Side-chain substitutions in a minibinder against TrmO

The target is tRNA (N6-threonylcarbamoyladenosine(37)-N6)-methyltransferase TrmO.

Target sequence: MELKEIGKINVEGEEMFLQINKEYIRGIQGLGDFSHIDVLWWFDKCDNNESRRVIEVKKPYKKAPERLGIFSTRSPERPNPIALSITEITHIDYDNGRIYITYIDAMNNSSIVDIKPYTPSIERVEKPNVPKWCSHWPVSYEKAGDFDWENEFLF

Starting binder sequence: SKKKLRRQMHSLVEYLVDNADKMSKEEKKEIFKEFVKLYKELSGNGDGIFPFNFFNIMYPYLQ

Co-folded model of the target and the binder:
Amino acid sequence: MELKEIGKINVEGEEMFLQINKEYIRGIQGLGDFSHIDVLWWFDKCDNNESRRVIEVKKPYKKAPERLGIFSTRSPERPNPIALSITEITHIDYDNGRIYITYIDAMNNSSIVDIKPYTPSIERVEKPNVPKWCSHWPVSYEKAGDFDWENEFLF
Amino acid sequence: SKKKLRRQMHSLVEYLVDNADKMSKEEKKEIFKEFVKLYKELSGNGDGIFPFNFFNIMYPYLQ
């Protein structure tokens, strides 16, 4: 199984944007009518044998069990160091294949694996259940910025 | 100014990731404290940013 890099994340300079590789630019047609997108990107600093062998993690959050399987976390140390970010499109330069965005929590020059439009029908579960150890986390992206994440993680 | 704060926040994460093996535990914690300060300033201004990946990225380096 092989992944194709479809573009690169640019977070240097005045504006953040996703630079789409020339052969894939036509694939972003219609994307500008969505306000939000999912960006799957590659965290290359964990693309090594040691990091990619991680399948369990010791208590990453204060209320978590002593051990969690890596797929119950968002840790970049995992078999495939793919990260997921949701971001808002400000505009698209279709001629140059640049998707300008408000913010992304990604490393500069990270490879983009895939982009999907945010669609509420698939992605917004109205009444999800989560384990007690994260049931106090904010219920939406818009509310998450006000939560005390500093004290949630065990550093 | 908020674009500047976001760039500073990203630079701290990049610096930690690139230099962790050369830093003391105390130096790493100072980077994290400065990151949190910038994050709280951006959140307090109603920007609504949520750098969850950065918290998860820094975790293994701060161990």
């Amino acid at each position: 199984m092989e992944l194709k890099e479809i573009g690169k994340i640019n977070v240097e300079g005045e504006e953040m944007f996703l630079q789409i590789n020339k052969e894939y630019i036509r694939g972003i047609q219609g994307l500008g009518d969505f306000s939000h997108i999912d960006v799957l990107w590659w965290f290359d600093k964990c693309d090594n044998n040691e990091s990619r062998r991680v399948i369990e993690v010791k208590k990453p959050y204060k209320k978590a069990p002593e051990r969690l399987g890596i797929f119950s976390t968002r840790s970049p140390e995992r078999p495939n160091p793919i990260a997921l970010s949701i971001t808002e499109i400000t505009h698209i330069d279709y001629d140059n294949g640049r998707i300008y965005i408000t913010y992304i929590d990604a490393m500069n020059n990270s490879s983009i694996v895939d982009i999907k439009p945010y669609t509420p029908s698939i992605e917004r579960v109205e009444k999800p259940n989560v384990p007690k150890w994260c049931s106090h986390w904010p219920v939406s992206y818009e509310k998450a910025g006000d939560f005390d994440w500093e004290n949630e993680f065990l550093f | 100014s908020k674009k500047k704060l976001r760039r500073q926040m990203h630079s701290l994460v990049e610096y930690l990731v690139d230099n962790a093996d050369k830093m003391s535990k105390e130096e790493k914690k100072e980077i994290f404290k400065e990151f949190v300060k910038l994050y709280k300033e951006l959140s307090g201004n109603g920007d609504g940013i949520f750098p969850f990946n950065f918290f998860n990225i820094m975790y293994p380096y701060l161990q």

All structures and binding outcomes here are computed predictions, not experimental measurements.

1. Does p.Val17Ala + p.Asn56Gly make the starting design a better or a worse binder? Prediction: a worse binder. Ala17 keeps valine's contact with target Lys45 but no longer reaches Met107. Asn56 lies against target Arg74 and Phe153, whereas glycine only grazes Pro76 and may also loosen the helix. Either substitution could be responsible, and the starting sequence remains the working design.

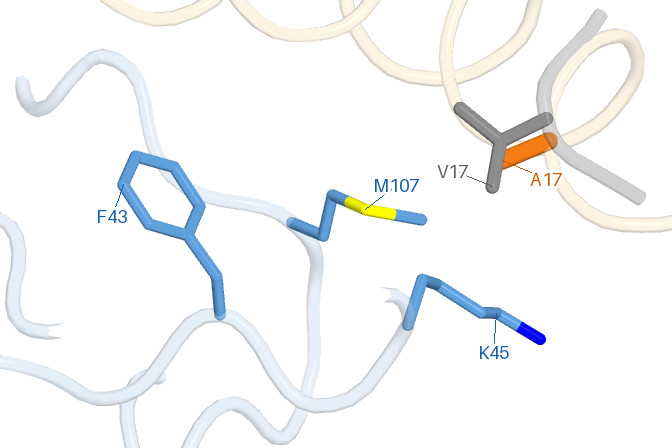
The p.Val17Ala site, with the old side chain gray, the new one orange, and target Phe43, Lys45 and Met107 blue. In every panel, a dashed line is a polar contact in that particular model; the description keeps to bonds found in a majority of the models.

2. Does p.Ile49Val improve binding to the target? Prediction: no, binding is neither better nor worse. Both side chains rest on target Tyr103 from a binder loop, which suggests that isoleucine's extra carbon adds little. The working design keeps Ile49.

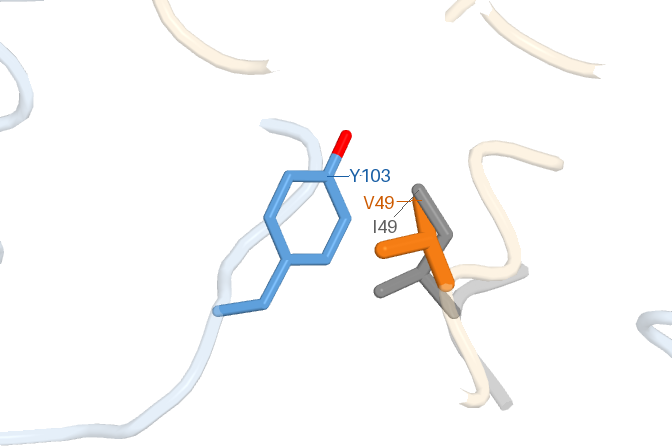
The p.Ile49Val site beside target Tyr103.

3. What does p.Glu14Arg + p.Phe32Leu do to affinity? Prediction: it leaves it about the same. In the binder's first helix, Arg14 still touches target Met107 and adds a hydrogen bond to the Asn108 backbone. In the second helix, Leu32 holds on to target Phe155 but loses Glu150. These effects may be small or may cancel, and neither substitution is kept.

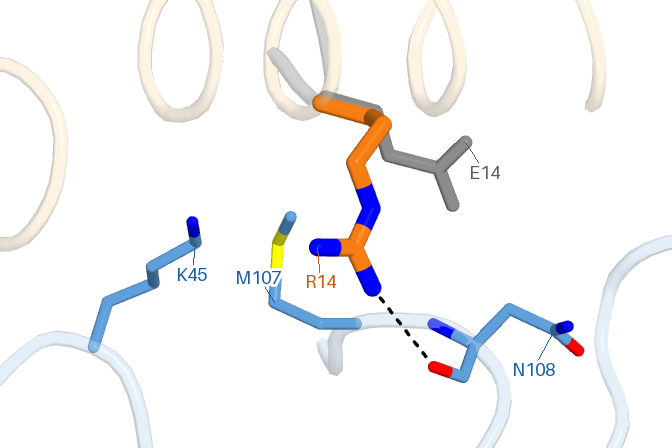
The p.Glu14Arg site with target Lys45, Met107 and Asn108.

4. After p.Asp18Ala, how well does the binder bind? Prediction: probably about as well as before. Aspartate forms a salt bridge from the first helix to target Lys45, while alanine makes no lasting contact. The bridge seems dispensable, perhaps because water competes for both charges. The working design is unchanged.

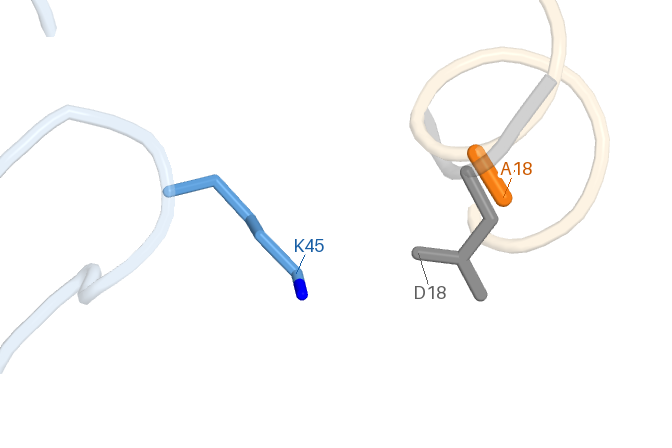
The p.Asp18Ala site beside target Lys45.

5. Is the binder better or worse with p.Ile49Leu + p.Ile57Ala? Prediction: worse. Leu49 stays on target Tyr103 and also reaches Tyr141, which binder Phe50 stops touching. In the third helix, Ala57 still meets target Phe43 and Pro76, but with much less nonpolar surface than isoleucine. Thinner packing or a disturbed loop could explain the decline, and both substitutions are dropped.

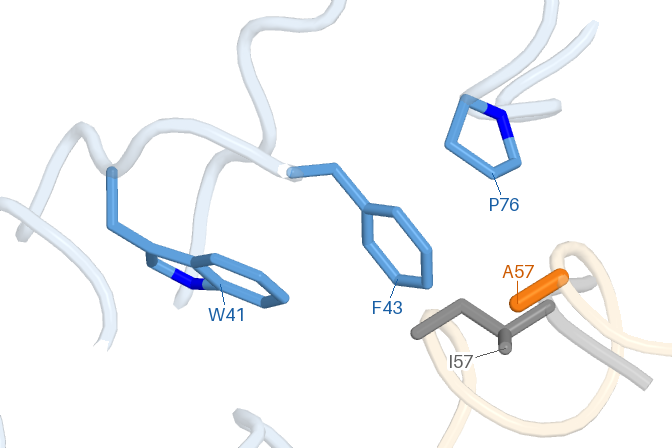
The p.Ile57Ala site with target Trp41, Phe43 and Pro76.

6. Is p.Asn53Gln + p.Leu62Gln an improvement in binding? Prediction: no, a regression. In the third helix, Asn53 hydrogen-bonds to target Ser85, Asp105 and the Leu84 backbone. The longer glutamine keeps only the Leu84 bond and leaves target Trp41. Gln62 retains target Phe155 and adds Leu154, but puts a polar group among nonpolar ones. The broken network is a plausible cause, though the pair cannot be separated.

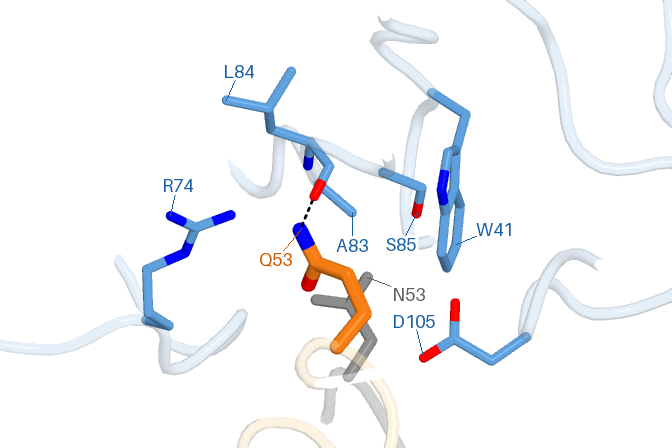
The p.Asn53Gln site with target Trp41, Arg74, Ala83, Leu84, Ser85 and Asp105.

7. How does p.Arg6Lys + p.Tyr59Trp affect affinity? Prediction: it raises it. In the first helix, Lys6 stays against target Tyr103 without arginine's hydrogen bond to the Thr102 backbone. In the third, Trp59 keeps target Pro60 and Phe155, adds Phe153, and bonds to the backbone of Leu154 instead of Lys58. The broader indole ring may cover this nonpolar patch better, although neither substitution is tested alone. Both enter the working design.

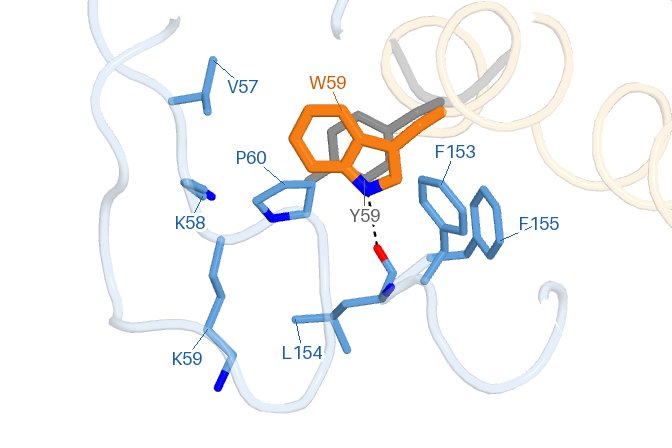
The p.Tyr59Trp site with target Val57, Lys58, Pro60, Phe153, Leu154 and Phe155.

8. How well does the binder bind after p.Asn56Arg? Prediction: probably far less well than before. In the working design, Asn56 hydrogen-bonds to target Tyr61 and touches Arg74 and Phe153. Arginine gives up Tyr61 and Phe153 and lies against target Arg74 and Ser75. A long, positive side chain beside another arginine probably brings both crowding and repulsion, so Asn56 stays.

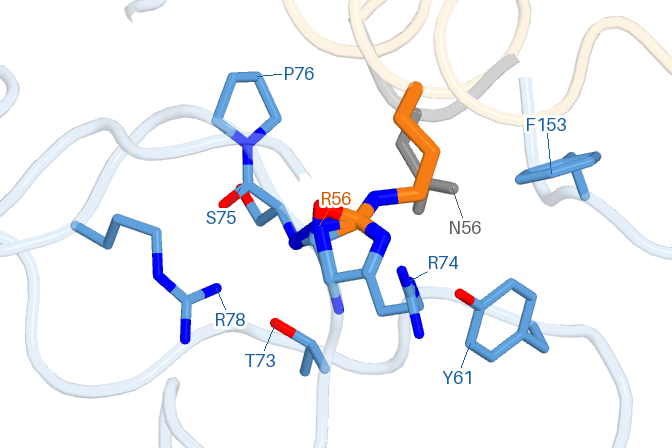
The p.Asn56Arg site with target Tyr61, Arg74, Ser75 and Phe153.

9. Does p.Glu14Ile + p.Phe50Ser give a better or a worse binder? Prediction: a worse one. Ile14 keeps target Met107 but loses the bond that glutamate now makes to the Asn108 backbone. In the binder loop, Phe50 spans target Tyr141, Ala144 and Trp149, while serine reaches only Tyr141. Losing the ring seems the likelier cost, though both substitutions may contribute.

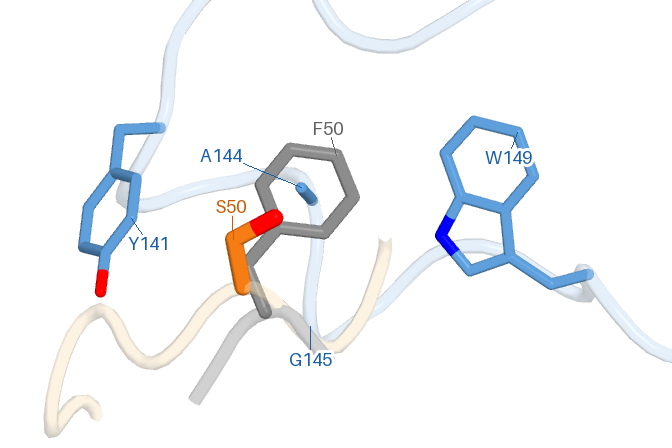
The p.Phe50Ser site with target Tyr141, Ala144, Gly145 and Trp149.

10. Does p.Glu14Lys + p.Gln63Arg represent an improvement? Prediction: no, binding stays comparable. Lys14 also keeps target Met107 without the Asn108 bond. At the binder's C-terminus, Gln63 only brushes target Leu154 and Phe155, whereas arginine forms a salt bridge with Glu77. A charge pair at a potentially mobile chain end may be worth little. Neither substitution is carried forward.

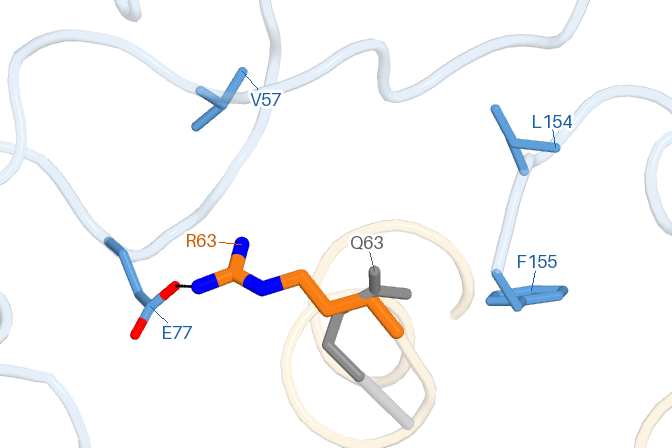
The p.Gln63Arg site with target Val57, Glu77, Leu154 and Phe155.

11. What does p.Phe55Leu do to affinity for the target? Prediction: it leaves it essentially alone. From the third helix, leucine meets target Trp149 and Phe153 just as phenylalanine does. Nonpolar bulk appears to be enough here, without an aromatic ring. The working design retains Phe55.

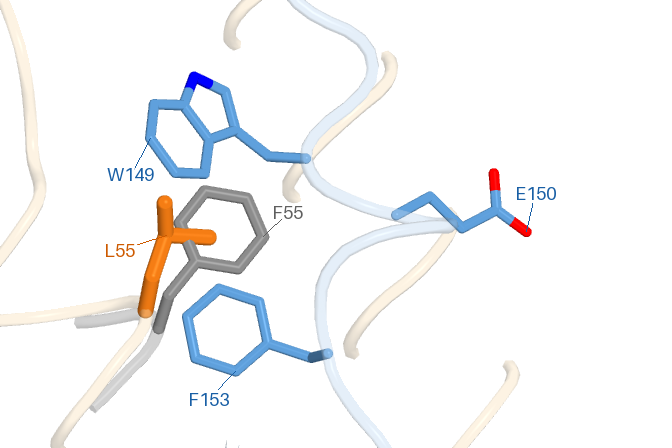
The p.Phe55Leu site with target Trp149, Glu150 and Phe153.

12. After p.Val36Leu + p.Leu62Ile, how well does the binder bind? Prediction: probably better than before. In the second helix, Val36 touches only target Glu150, while the longer leucine also reaches Trp149 and Phe155. Ile62 rests on target Phe155, as leucine does. Fuller packing against the aromatic rings is the most visible explanation, though Ile62 may share the credit. Both substitutions join the working design.

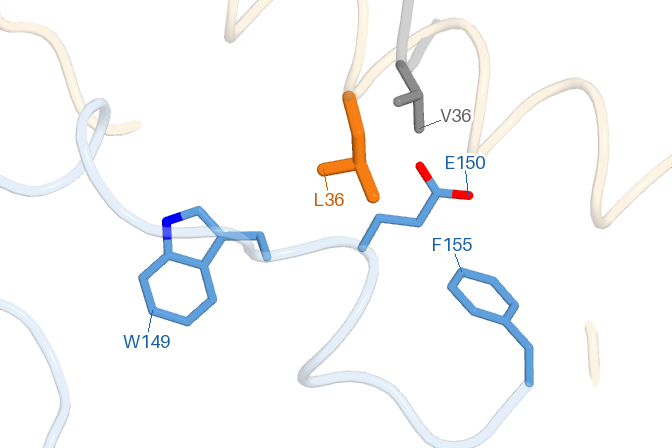
The p.Val36Leu site with target Trp149, Glu150 and Phe155.

13. Does p.Phe55Tyr + p.Gln63Asp turn this into a better or a worse binder? Prediction: a far worse binder. Tyr55 keeps target Phe153 but trades Trp149 for Tyr61 and a hydrogen bond to the target's Pro60 backbone. Residue 63 just skims target Lys58 before and after. Accommodating the hydroxyl may pull the ring out of its nonpolar seat, although the added negative charge could also matter.

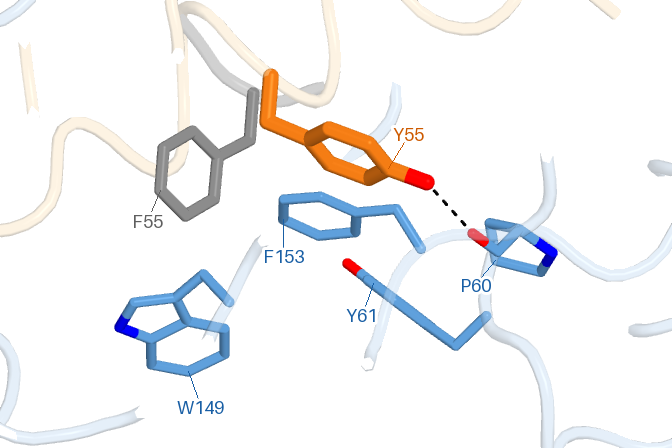
The p.Phe55Tyr site with target Pro60, Tyr61, Trp149 and Phe153.

14. Does p.Phe50Asn improve binding? Prediction: no, it is a regression. Asparagine touches target Tyr141 and hydrogen-bonds to its backbone, but gives up phenylalanine's contacts with Ala144 and Trp149. This lone substitution echoes the serine variant and suggests that a small polar group cannot replace the ring's packing, even with a new hydrogen bond.

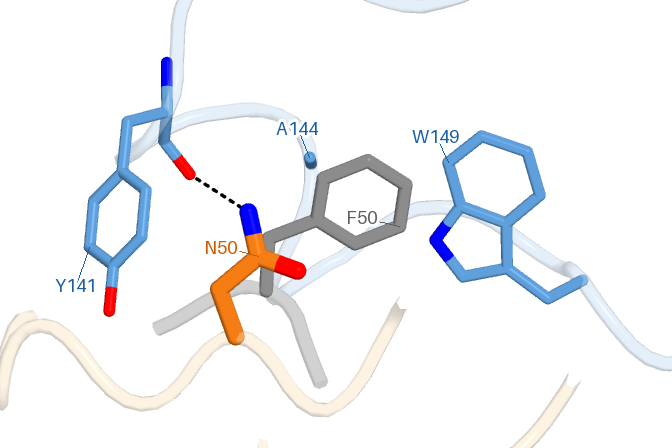
The p.Phe50Asn site with target Tyr141, Ala144 and Trp149.

15. What happens to affinity with p.Phe32Tyr + p.Ile49Thr? Prediction: it falls sharply. Phe32 now lies against target Phe153 and Phe155, and tyrosine keeps only Phe155. Thr49 still meets target Tyr103. Both positions tolerate nonpolar replacements in variants 2 and 3, so placing hydroxyls in hydrophobic contacts may be the problem. Which site matters more is unresolved.

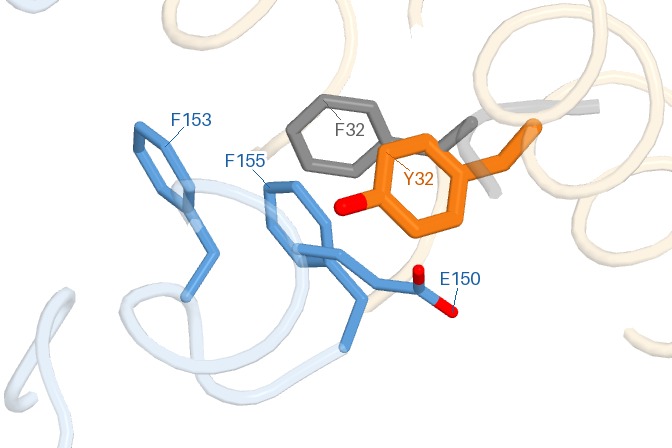
The p.Phe32Tyr site with target Glu150, Phe153 and Phe155.

16. How well does the binder bind with p.Tyr39Phe + p.Phe54Gly? Prediction: probably far less well than before. In the second helix, Phe39 still touches target Gly145 but loses the hydrogen bond to its backbone and the contact with Trp149. In the third, Gly54 replaces packing against target Asp105 and Ala106 with a backbone bond to Asp105. The binder also shifts on the target, perhaps because it loses support at either site or both.

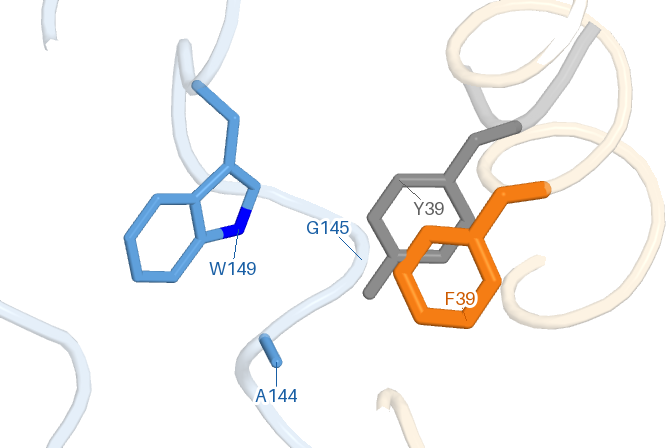
The p.Tyr39Phe site with target Ala144, Gly145 and Trp149.

17. Is the binder better or worse after p.Phe54Val + p.Ile57Val? Prediction: far worse. Where Phe54 sits against target Asp105 and Ala106, valine hardly reaches Tyr103 and Asp105. Val57 keeps target Phe43 but loses Pro76. The smaller side chains probably leave gaps, consistent with variants 5 and 16, though neither position is changed alone.

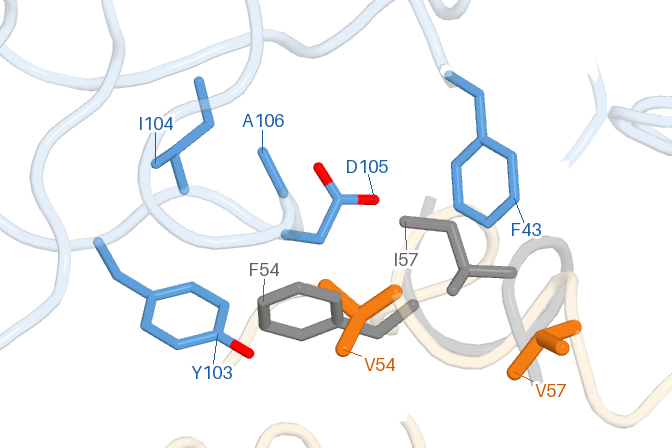
The p.Phe54Val + p.Ile57Val sites, with the old binder overlaid on the new pose, and target Phe43, Tyr103, Ile104, Asp105 and Ala106.

18. Does p.Pro60Val represent an improvement in binding? Prediction: yes, an improvement. The binder's Pro60 touches only target Glu77, while valine also reaches Pro76. Valine restores a backbone NH as well, so a steadier third helix may accompany the added packing. The substitution enters the working design.

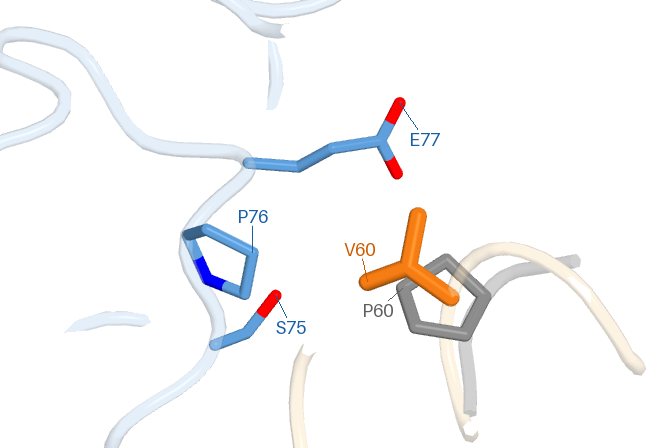
The p.Pro60Val site with target Ser75, Pro76 and Glu77.

The best design overall carries p.Arg6Lys + p.Val36Leu + p.Tyr59Trp + p.Pro60Val + p.Leu62Ile and is predicted to bind far better than the starting sequence.

Final binder sequence: SKKKLKRQMHSLVEYLVDNADKMSKEEKKEIFKEFLKLYKELSGNGDGIFPFNFFNIMWVYIQ

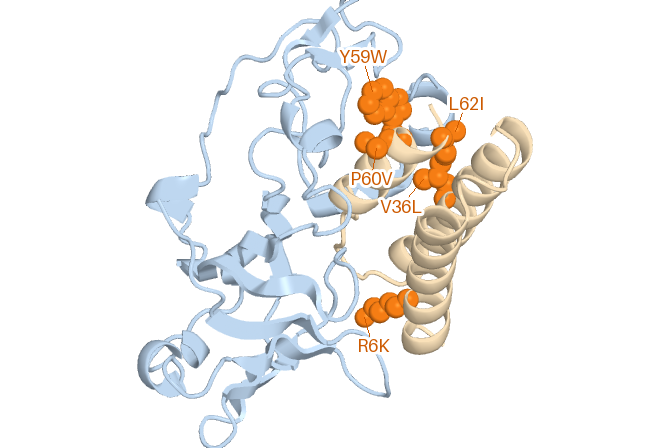
The final complex, with the target pale blue, the binder pale orange and the substituted side chains as orange spheres.

Against this target, the predictions favor generous nonpolar packing around its Trp149, Phe153 and Phe155. The binder supplies this through Phe50, phenylalanine or leucine at 32 and 55, and Leu36, Trp59 and Ile62, these last three adopted within paired substitutions. Binder Ile57 and Val60 cover the target's Phe43 and Pro76 region, a bulky Phe54 covers target Asp105 and Ala106, and isoleucine or valine at 49 suits target Tyr103.

The favored polar contacts look closely fitted: binder Asn53 with target Leu84, Ser85 and Asp105, binder Asn56 with target Tyr61, and binder Tyr39 with the target's Gly145 backbone. Salt bridges from binder positions 18 and 63 appear to add little, and position 14 seems to accept either charge.

The predictions argue most directly against arginine at binder position 56 and small polar residues at 50. Paired variants also caution against hydroxyls at 32, 49 and 55, a longer side chain at 53, and smaller ones at 54, 56 and 57.